The target was the F-actin-monooxygenase MICAL1 from Elasmobranchii, possibly a single domain of it, with the sequence: MMQSWFTLVQDKNKLLNEESELMISARELELQDQKSRLEQELRRYMDMDASLKTKEDKLEEERIFQEMIEVVKMRDRLVTVLEQQRLQEMEQHAVLVPGAAAKDLSTSASITWT

The starting design was a 72-residue minibinder: MSKEEKKKRKERRKRLRKRLLIRDELNILLLYDRLYKKPSSSSSASDDAEDRLSKLLKKIFSFFENFDKIFD

Predicted complex (target, then binder):
């Protein structure tokens, strides 16, 4: 009966992790689409002759470029969070194996027993 | 090893490649912003330099646009 309860808790945690991964992946796809729209808008400015650009054109181009940087920053953060979540899930599984936890305390090698 | 293990390893490498490309794009855009974001020094020579920088940024976008297609 205790084994059955632990299995149910593990299954619930796995489903919660899968739901979180799907939500983060959907947000990353939204940012990819936003990046594409910003890049397309920025290309319209970059296709203009620089001698024909007004100061207002250059300011708007800079604003769009800064927004693009922020979108790419968010994309980087989200794919990093996804990978950290995957590694954390693997480490949580490794911690449930008693030998793996004791090994981490005494090793100085680059590869640990997990 | 097994075909399943080779497939999982290929998928991990694909995810790593995507993360590295996104990080590379960010770093290039930040470098572009720092090196070419200048106080006002507008002249006709400055306009020619701006055109060269704009063409460089277009090449950067085209390079990373192709990699986004791979991961769609």
């Amino acid at each position: 009966m205790m084994q059955s309860w632990f299995t149910l808790v593990q299954d619930k945690n796995k489903l919660l992790n899968e739901e979180s991964e799907l939500m983060i992946s959907a947000r990353e796809l939204e940012l990819q689409d936003q990046k594409s729209r910003l890049e397309q808008e920025l290309r319209r400015y970059m296709d203009m002759d620089a001698s024909l650009k007004t100061k207002e054109d250059k300011l708007e181009e800079e604003r769009i470029f800064q927004e693009m940087i922020e979108v790419v920053k968010m994309r980087d953060r989200l794919v990093t969070v996804l990978e950290q979540q995957r590694l954390q899930e693997m480490e949580q599984h490794a911690v449930l194996v008693p030998g793996a936890a004791a090994k981490d305390l005494s090793t100085s090698a680059s590869i640990t027993w997990t | 090893m097994s075909k399943e293990e080779k497939k999982k390893r290929k998928e991990r490498r694909k995810r790593l490649r995507k993360r590295l490309l996104i990080r590379d794009e960010l770093n290039i855009l930040l470098l572009y912003d720092r090196l070419y974001k200048k106080p006002s020094s507008s002249s006709s020579a400055s306009d020619d330099a701006e055109d060269r920088l704009s063409k460089l940024l277009k090449k950067i976008f085209s390079f990373f646009e192709n990699f986004d297609k791979i991961f769609d």

All structures and binding effects described here, however plausible, were computed rather than measured.

Round 1 tested K18->E/K58->Q. Binder K18, in helix 1, formed a salt bridge with target E28, while binder K58, in helix 2, lay against target M46 and paired with target D47. The predicted effect was weaker binding than in the starting design. E18 held no stable contact, and Q58 kept M46 but offered D47 only a hydrogen bond. Losing positive charges opposite acidic residues probably explained the decline.

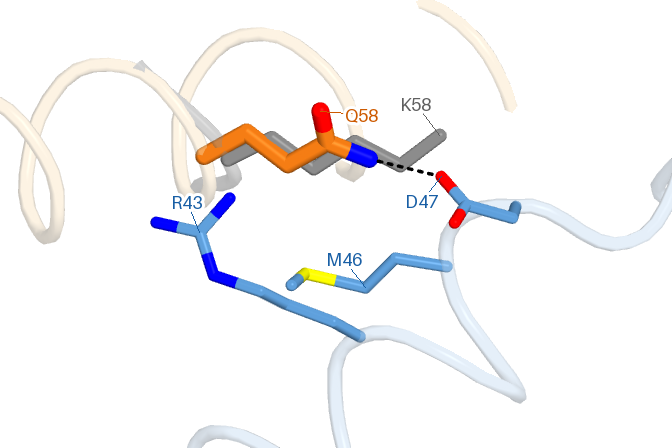
K58->Q near target R43, M46 and D47, with the old side chain gray, the new one orange and target residues blue. In every panel, a dashed line is a polar contact in that particular model; the description keeps to bonds found in a majority of the models.

Round 2 applied I22->Y/K58->E to the starting design. Binder I22, in helix 1, nestled against target R75, D76 and V79, and K58 paired with target D47. Per the model, the mutations severely impaired recognition, and no reliable complex emerged. Tyrosine may have been too bulky for the site, and glutamate may have repelled D47.

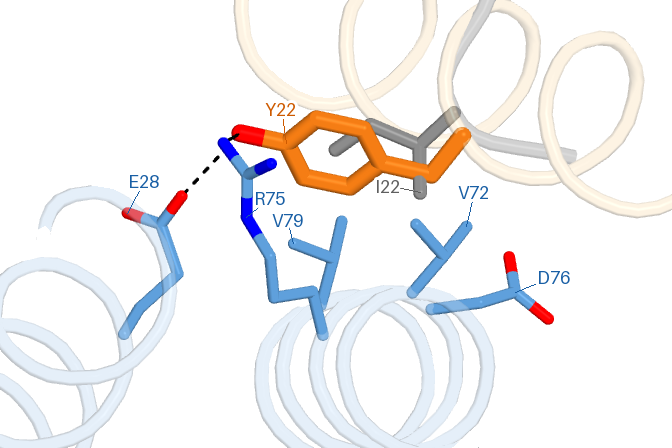
I22->Y near target E28, V72, R75, D76 and V79.

Round 3 introduced D51->E/E65->N in helix 2. Binder D51 grazed target A50, and E65 bridged to target R43 while lying near the like-charged E39. The variant was predicted to bind about as well as the starting design. E51 had no lasting contact, and N65 only brushed target S36 and E39. Relief of repulsion may have offset the lost salt bridge.

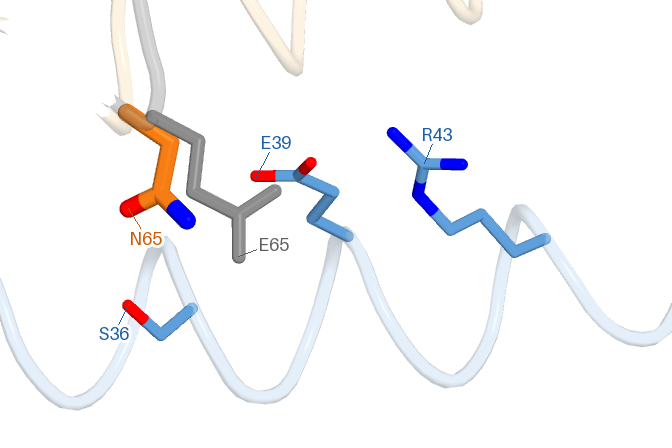
E65->N near target S36, E39 and R43.

Round 4 combined L57->V/E65->D. Binder L57, in helix 2, rested on target M46 and F65, and E65 paired with target R43. These mutations worsened predicted binding greatly, leaving the binder's placement uncertain. Since position 65 had tolerated asparagine, suspicion fell on valine, which is shorter than leucine and less suited to helices, although aspartate could have contributed.

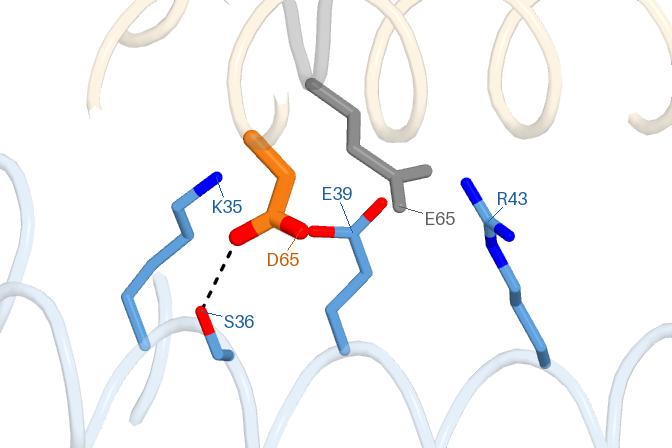
E65->D near target K35, S36, E39 and R43.

Round 5 tested Y36->K/K38->A, in helix 1 and the following loop. Neither original residue touched the target consistently. The expected effect was stronger binding, and the variant became the best design so far. K36 formed a salt bridge with target E62 and lay against target F65, which binder L29 no longer contacted, while A38 stayed free. The new charge pair plausibly helped, but neither mutation was tested alone.

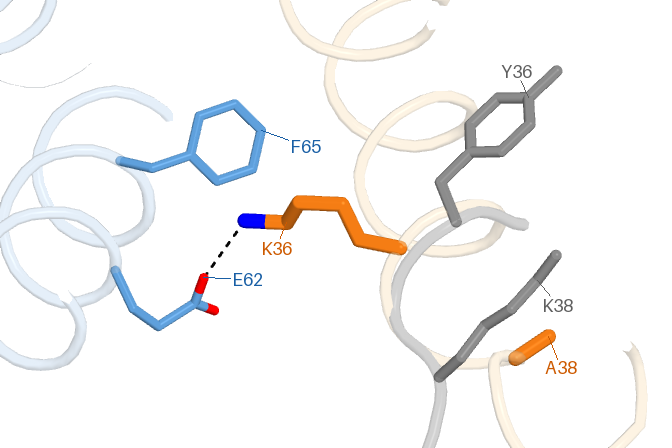
Y36->K/K38->A near target E62 and F65, with the old binder laid onto the new pose.

Round 6 added E25->D/D72->K to that design. Binder E25, in helix 1, paired with target K35, and the terminal D72 lightly touched target Q32. Per the model, recognition remained intact but unimproved. D25 kept the salt bridge and contacted target V72, whereas K72 found no regular partner. The shorter acid apparently sufficed at position 25.

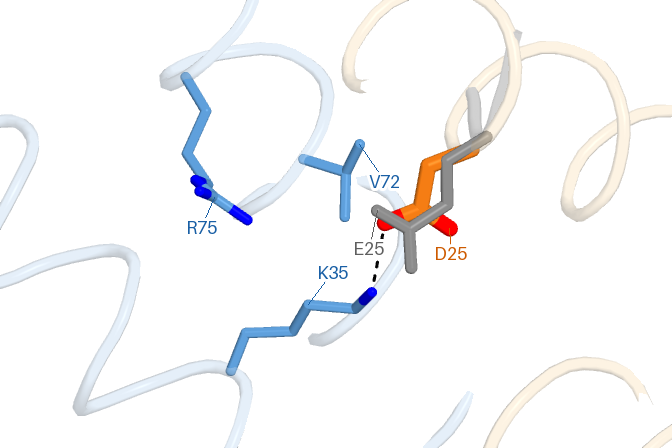
E25->D near target K35, V72 and R75.

Round 7 introduced F61->K/S62->D in helix 2. Binder F61 sat among target E39, L42, R43, M46 and M68, and S62 hydrogen-bonded to R43. The modelled variant bound worse than the best design so far. D62 gained a salt bridge with R43, but K61 retained only L42. A charged side chain was probably a poor fit for this largely hydrophobic patch.

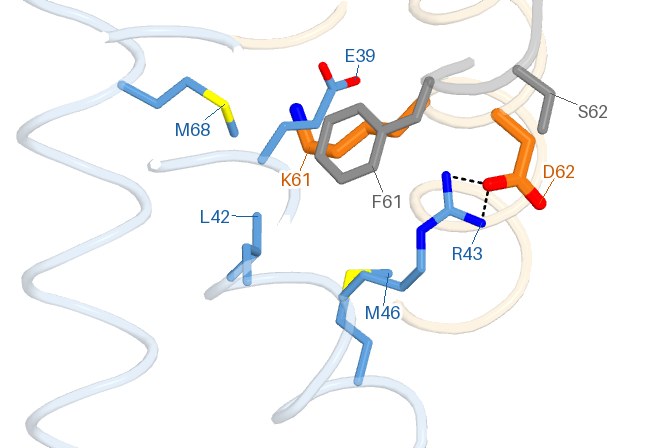
F61->K/S62->D near target E39, L42, R43, M46 and M68.

Round 8 examined R13->K/R15->V in helix 1. Binder R13 had no persistent contact, while R15 paired with target E83 and lay along the like-charged R86. The mutations worsened predicted binding. K13 remained unengaged, and V15 touched target L82 and E83. The small, branched valine may have covered too little surface to make up for the arginine.

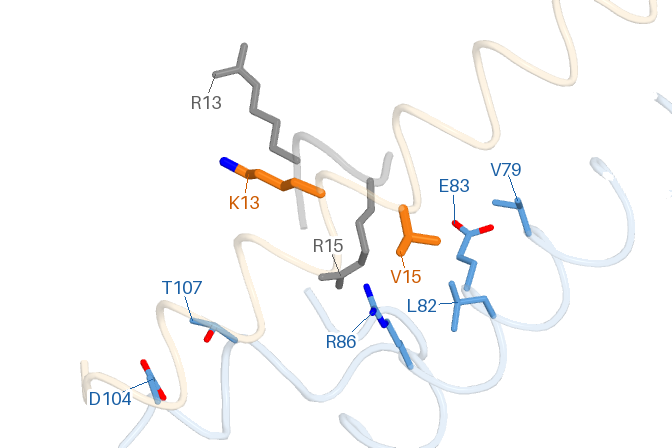
R13->K/R15->V near target V79, L82, E83, R86, D104 and T107.

Round 9 tested K6->R/D51->N, in helices 1 and 2, where neither residue had a stable target contact. The expected effect was stronger binding, and this became the best design so far, retaining Y36->K/K38->A. R6 remained free, but N51 hydrogen-bonded to target D49 and the backbone of A50. Binder D47 and E50 also settled against target A50, and binder S54 against target M46. A neutral hydrogen-bond donor probably suited the acidic D49 better than aspartate or glutamate, although K6->R could not be excluded as a contributor.

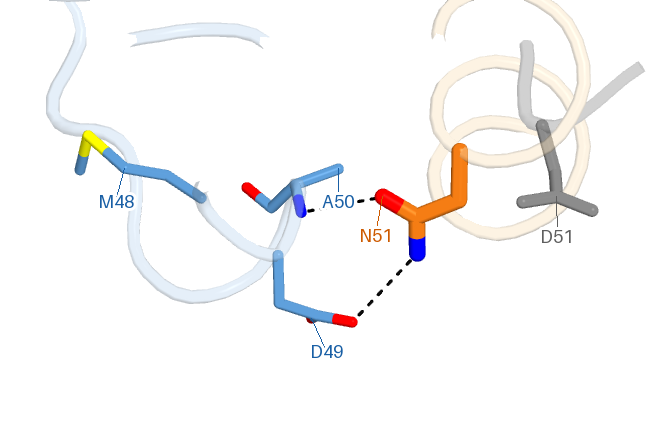
D51->N near target M48, D49 and A50.

Round 10 applied R15->L/D68->A to the updated design. Binder R15 paired with target E83, and D68, in helix 2, bridged to target K35 and R75. Per the model, recognition was severely impaired, with no dependable binding arrangement. Both mutations removed charged partners, and this round alone could not apportion the loss.

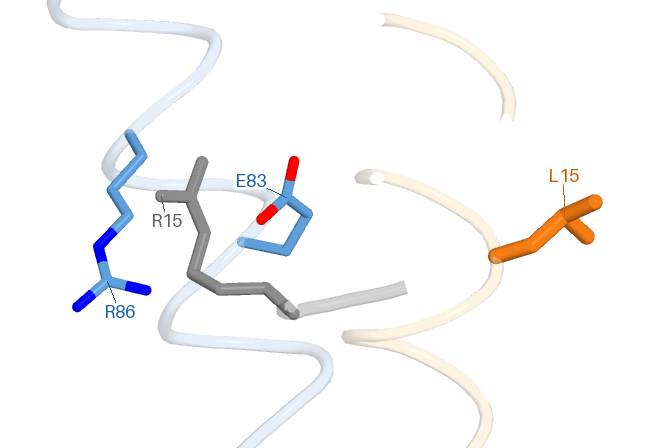
R15->L near target E83 and R86, with the variant laid onto the earlier design's pose.

Round 11 combined R15->L/S62->D. Binder R15 contacted target E83 and R86, and S62 now only grazed target R43. The variant was predicted to bind much like the best design so far. L15 spread over target V79, L82 and E83, and D62 paired with R43, although binder D68 lost its bridge to target K35. This tolerance pointed to D68->A as the likelier cause in round 10, and to F61->K in round 7.

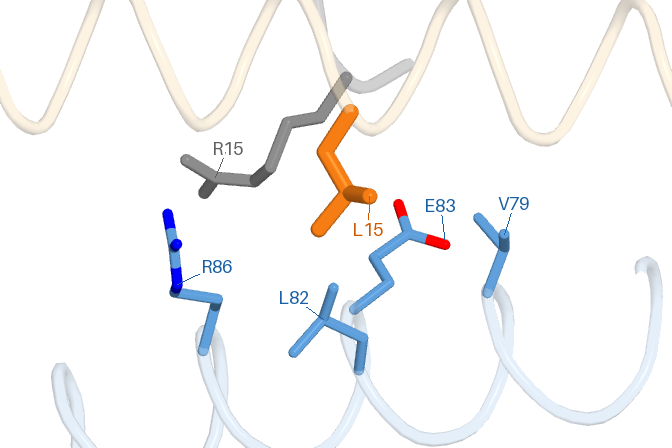
R15->L near target V79, L82, E83 and R86.

Round 12 examined L30->I/E50->Q. Binder L30, in helix 1, touched target I69. Binder E50, in helix 2, rested on target A50 and paired with target K53 and K58, close to the like-charged E61. The mutations left predicted binding essentially unchanged. I30 lost its contact and Q50 kept only A50, suggesting that the leucine contributed little and that the glutamate's attractions and repulsion roughly cancelled.

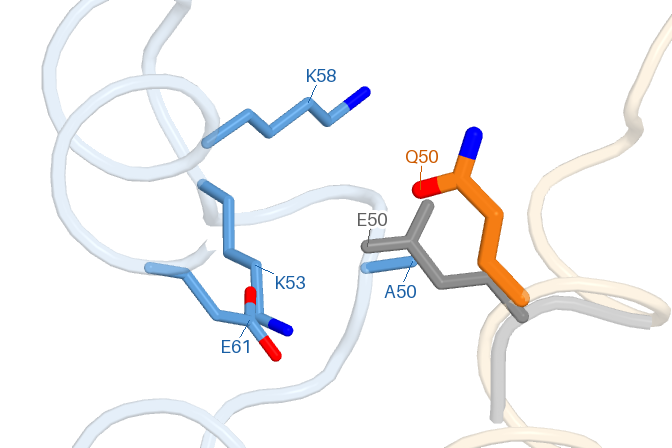
E50->Q near target A50, K53, K58 and E61.

Round 13 tested K36->N/F61->L. Binder K36 paired with target E62, and F61 occupied the patch around target L42, M46 and M68. Binding was expected to be neither stronger nor weaker. N36 only skimmed E62, but binder K37 took over the salt bridge, possibly compensating. L61 contacted target E39 and M68, so a smaller hydrophobic residue appeared adequate where lysine had not.

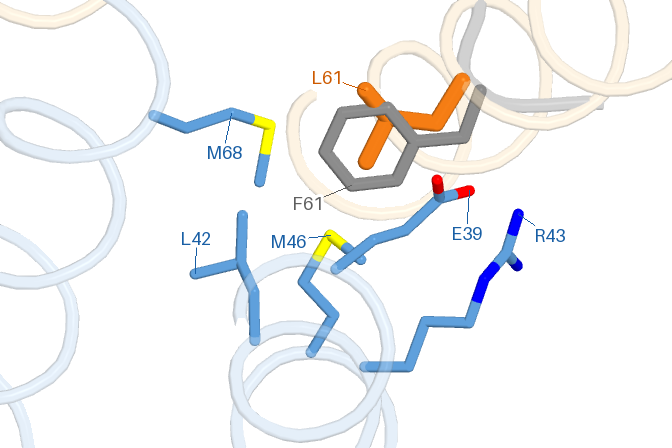
F61->L near target E39, L42, R43, M46 and M68.

Round 14 combined R15->L/F61->L, replacing the binder's arginine opposite target E83 and its phenylalanine beside target M46 and M68. Per the model, recognition was preserved without gain. L15 lay across target V79, L82, E83 and R86, L61 again touched E39 and M68, and binder S62 hydrogen-bonded to target R43. Nonpolar contact at position 15 apparently could substitute for the salt bridge.

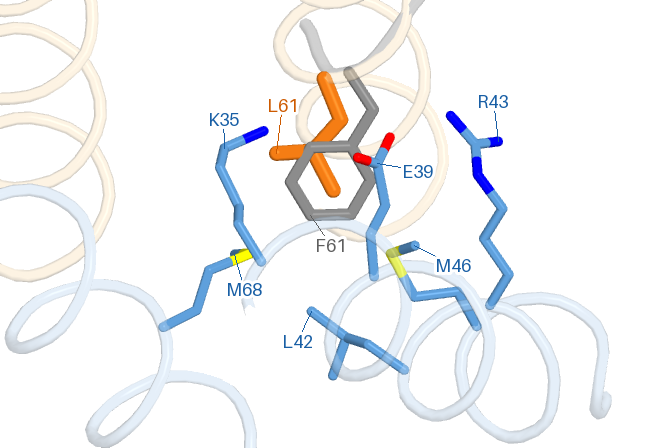
F61->L near target K35, E39, L42, R43, M46 and M68.

Round 15 introduced E25->R/D68->S. Both binder acids paired with target K35, and D68 also reached target R75. The variant was predicted to bind far worse, and its position on the target was unresolved. The mutations probably deprived this basic patch of its countercharges while adding a repulsive arginine.

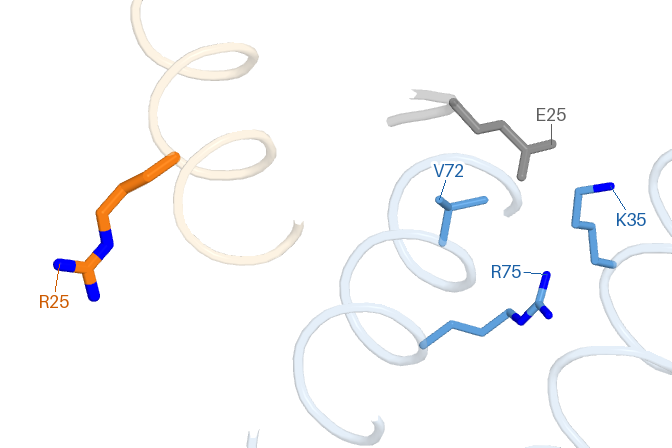
E25->R near target K35, V72 and R75, with the variant laid onto the earlier design's pose.

Round 16 examined Y32->F/L57->K. Binder Y32, in helix 1, and L57 both leaned on target F65, and L57 also touched target M46. The mutations worsened predicted binding. F32 kept its contact, whereas K57 retained M46 but left F65 and paired with target E61. Binder D47 and E50 also lost contact with target A50, and E50 with target K53. The new salt bridge probably failed to repay the lost hydrophobic packing and loosened neighboring contacts.

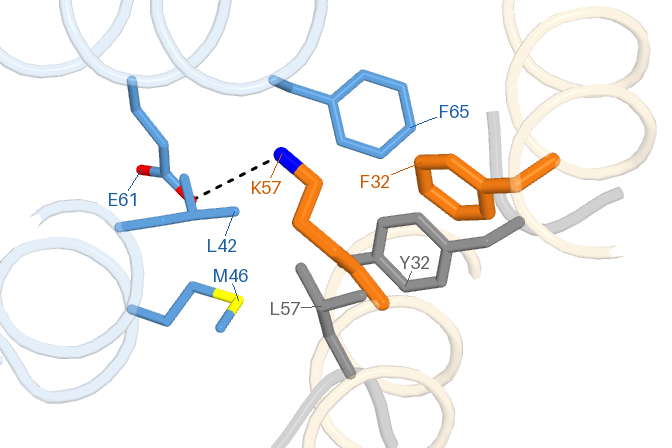
Y32->F/L57->K near target L42, M46, E61 and F65.

Round 17 tested E25->A/D72->E. Binder E25 paired with target K35, while D72 had no consistent partner. The expected effect was much weaker binding, and no credible complex was obtained. Because position 72 had accepted even a charge reversal, losing the acid at position 25 was the likelier cause.

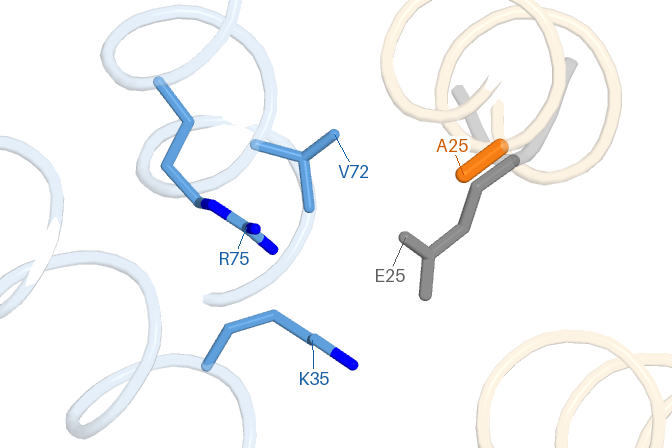
E25->A near target K35, V72 and R75.

Round 18 introduced L29->A/Y32->Q in helix 1. Binder L29 rested against target V72, and Y32 against target F65. Per the model, recognition was severely impaired, and the binder could not be placed reliably. Both mutations probably stripped nonpolar cover from the target helix, though their effects were not separated.

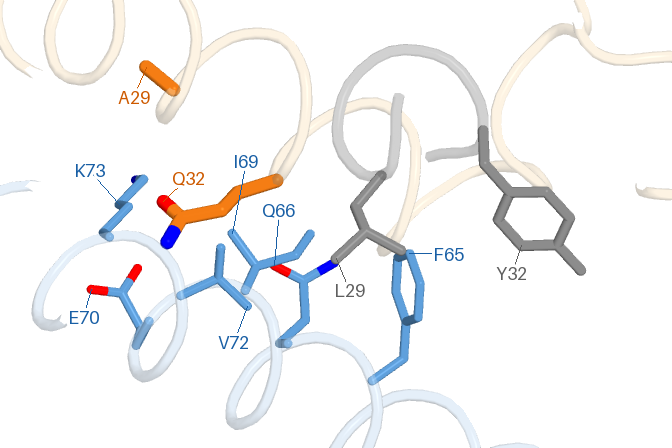
L29->A/Y32->Q near target F65, Q66, I69, E70, V72 and K73, with the variant laid onto the earlier design's pose.

The best design overall came from round 9 and carried K6->R/Y36->K/K38->A/D51->N. It was predicted to bind far better than the starting design, with a confidently modelled interface, and had the sequence: MSKEERKKRKERRKRLRKRLLIRDELNILLLYDRLKKAPSSSSSASDDAENRLSKLLKKIFSFFENFDKIFD

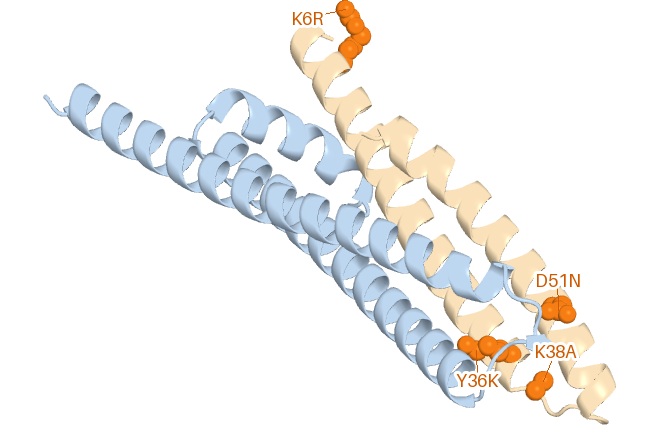
The final complex, with the target pale blue, the binder pale orange and side chains that differ from the start as orange spheres.

Overall, the predictions favored a hydrophobic center surrounded by matched charges, although paired mutations made each assignment an inference. The center comprised binder I22 against target V79, L26 and L29 against target V72, an aromatic residue at 32 and leucine at 57 against target F65, and phenylalanine or leucine at 61 near target M68. The target's basic K35 and R75 called for acids at binder positions 25 and 68, and its acidic E28 and D47 for lysines at 18 and 58. Binder R19 and R23 paired with target E83 and D76 but were never varied.

At the edges, the models favored a lysine at binder position 36 or 37 facing target E62, asparagine at 51 facing target D49, and arginine or leucine rather than valine at 15. Binder positions 30, 50, 62 and 72 tolerated the substitutions tried. The predictions argued against removing the acids at 25 or 68, placing lysine at 57 or 61, enlarging I22 to tyrosine, and trimming the nonpolar side chains at 29, 32 and 57.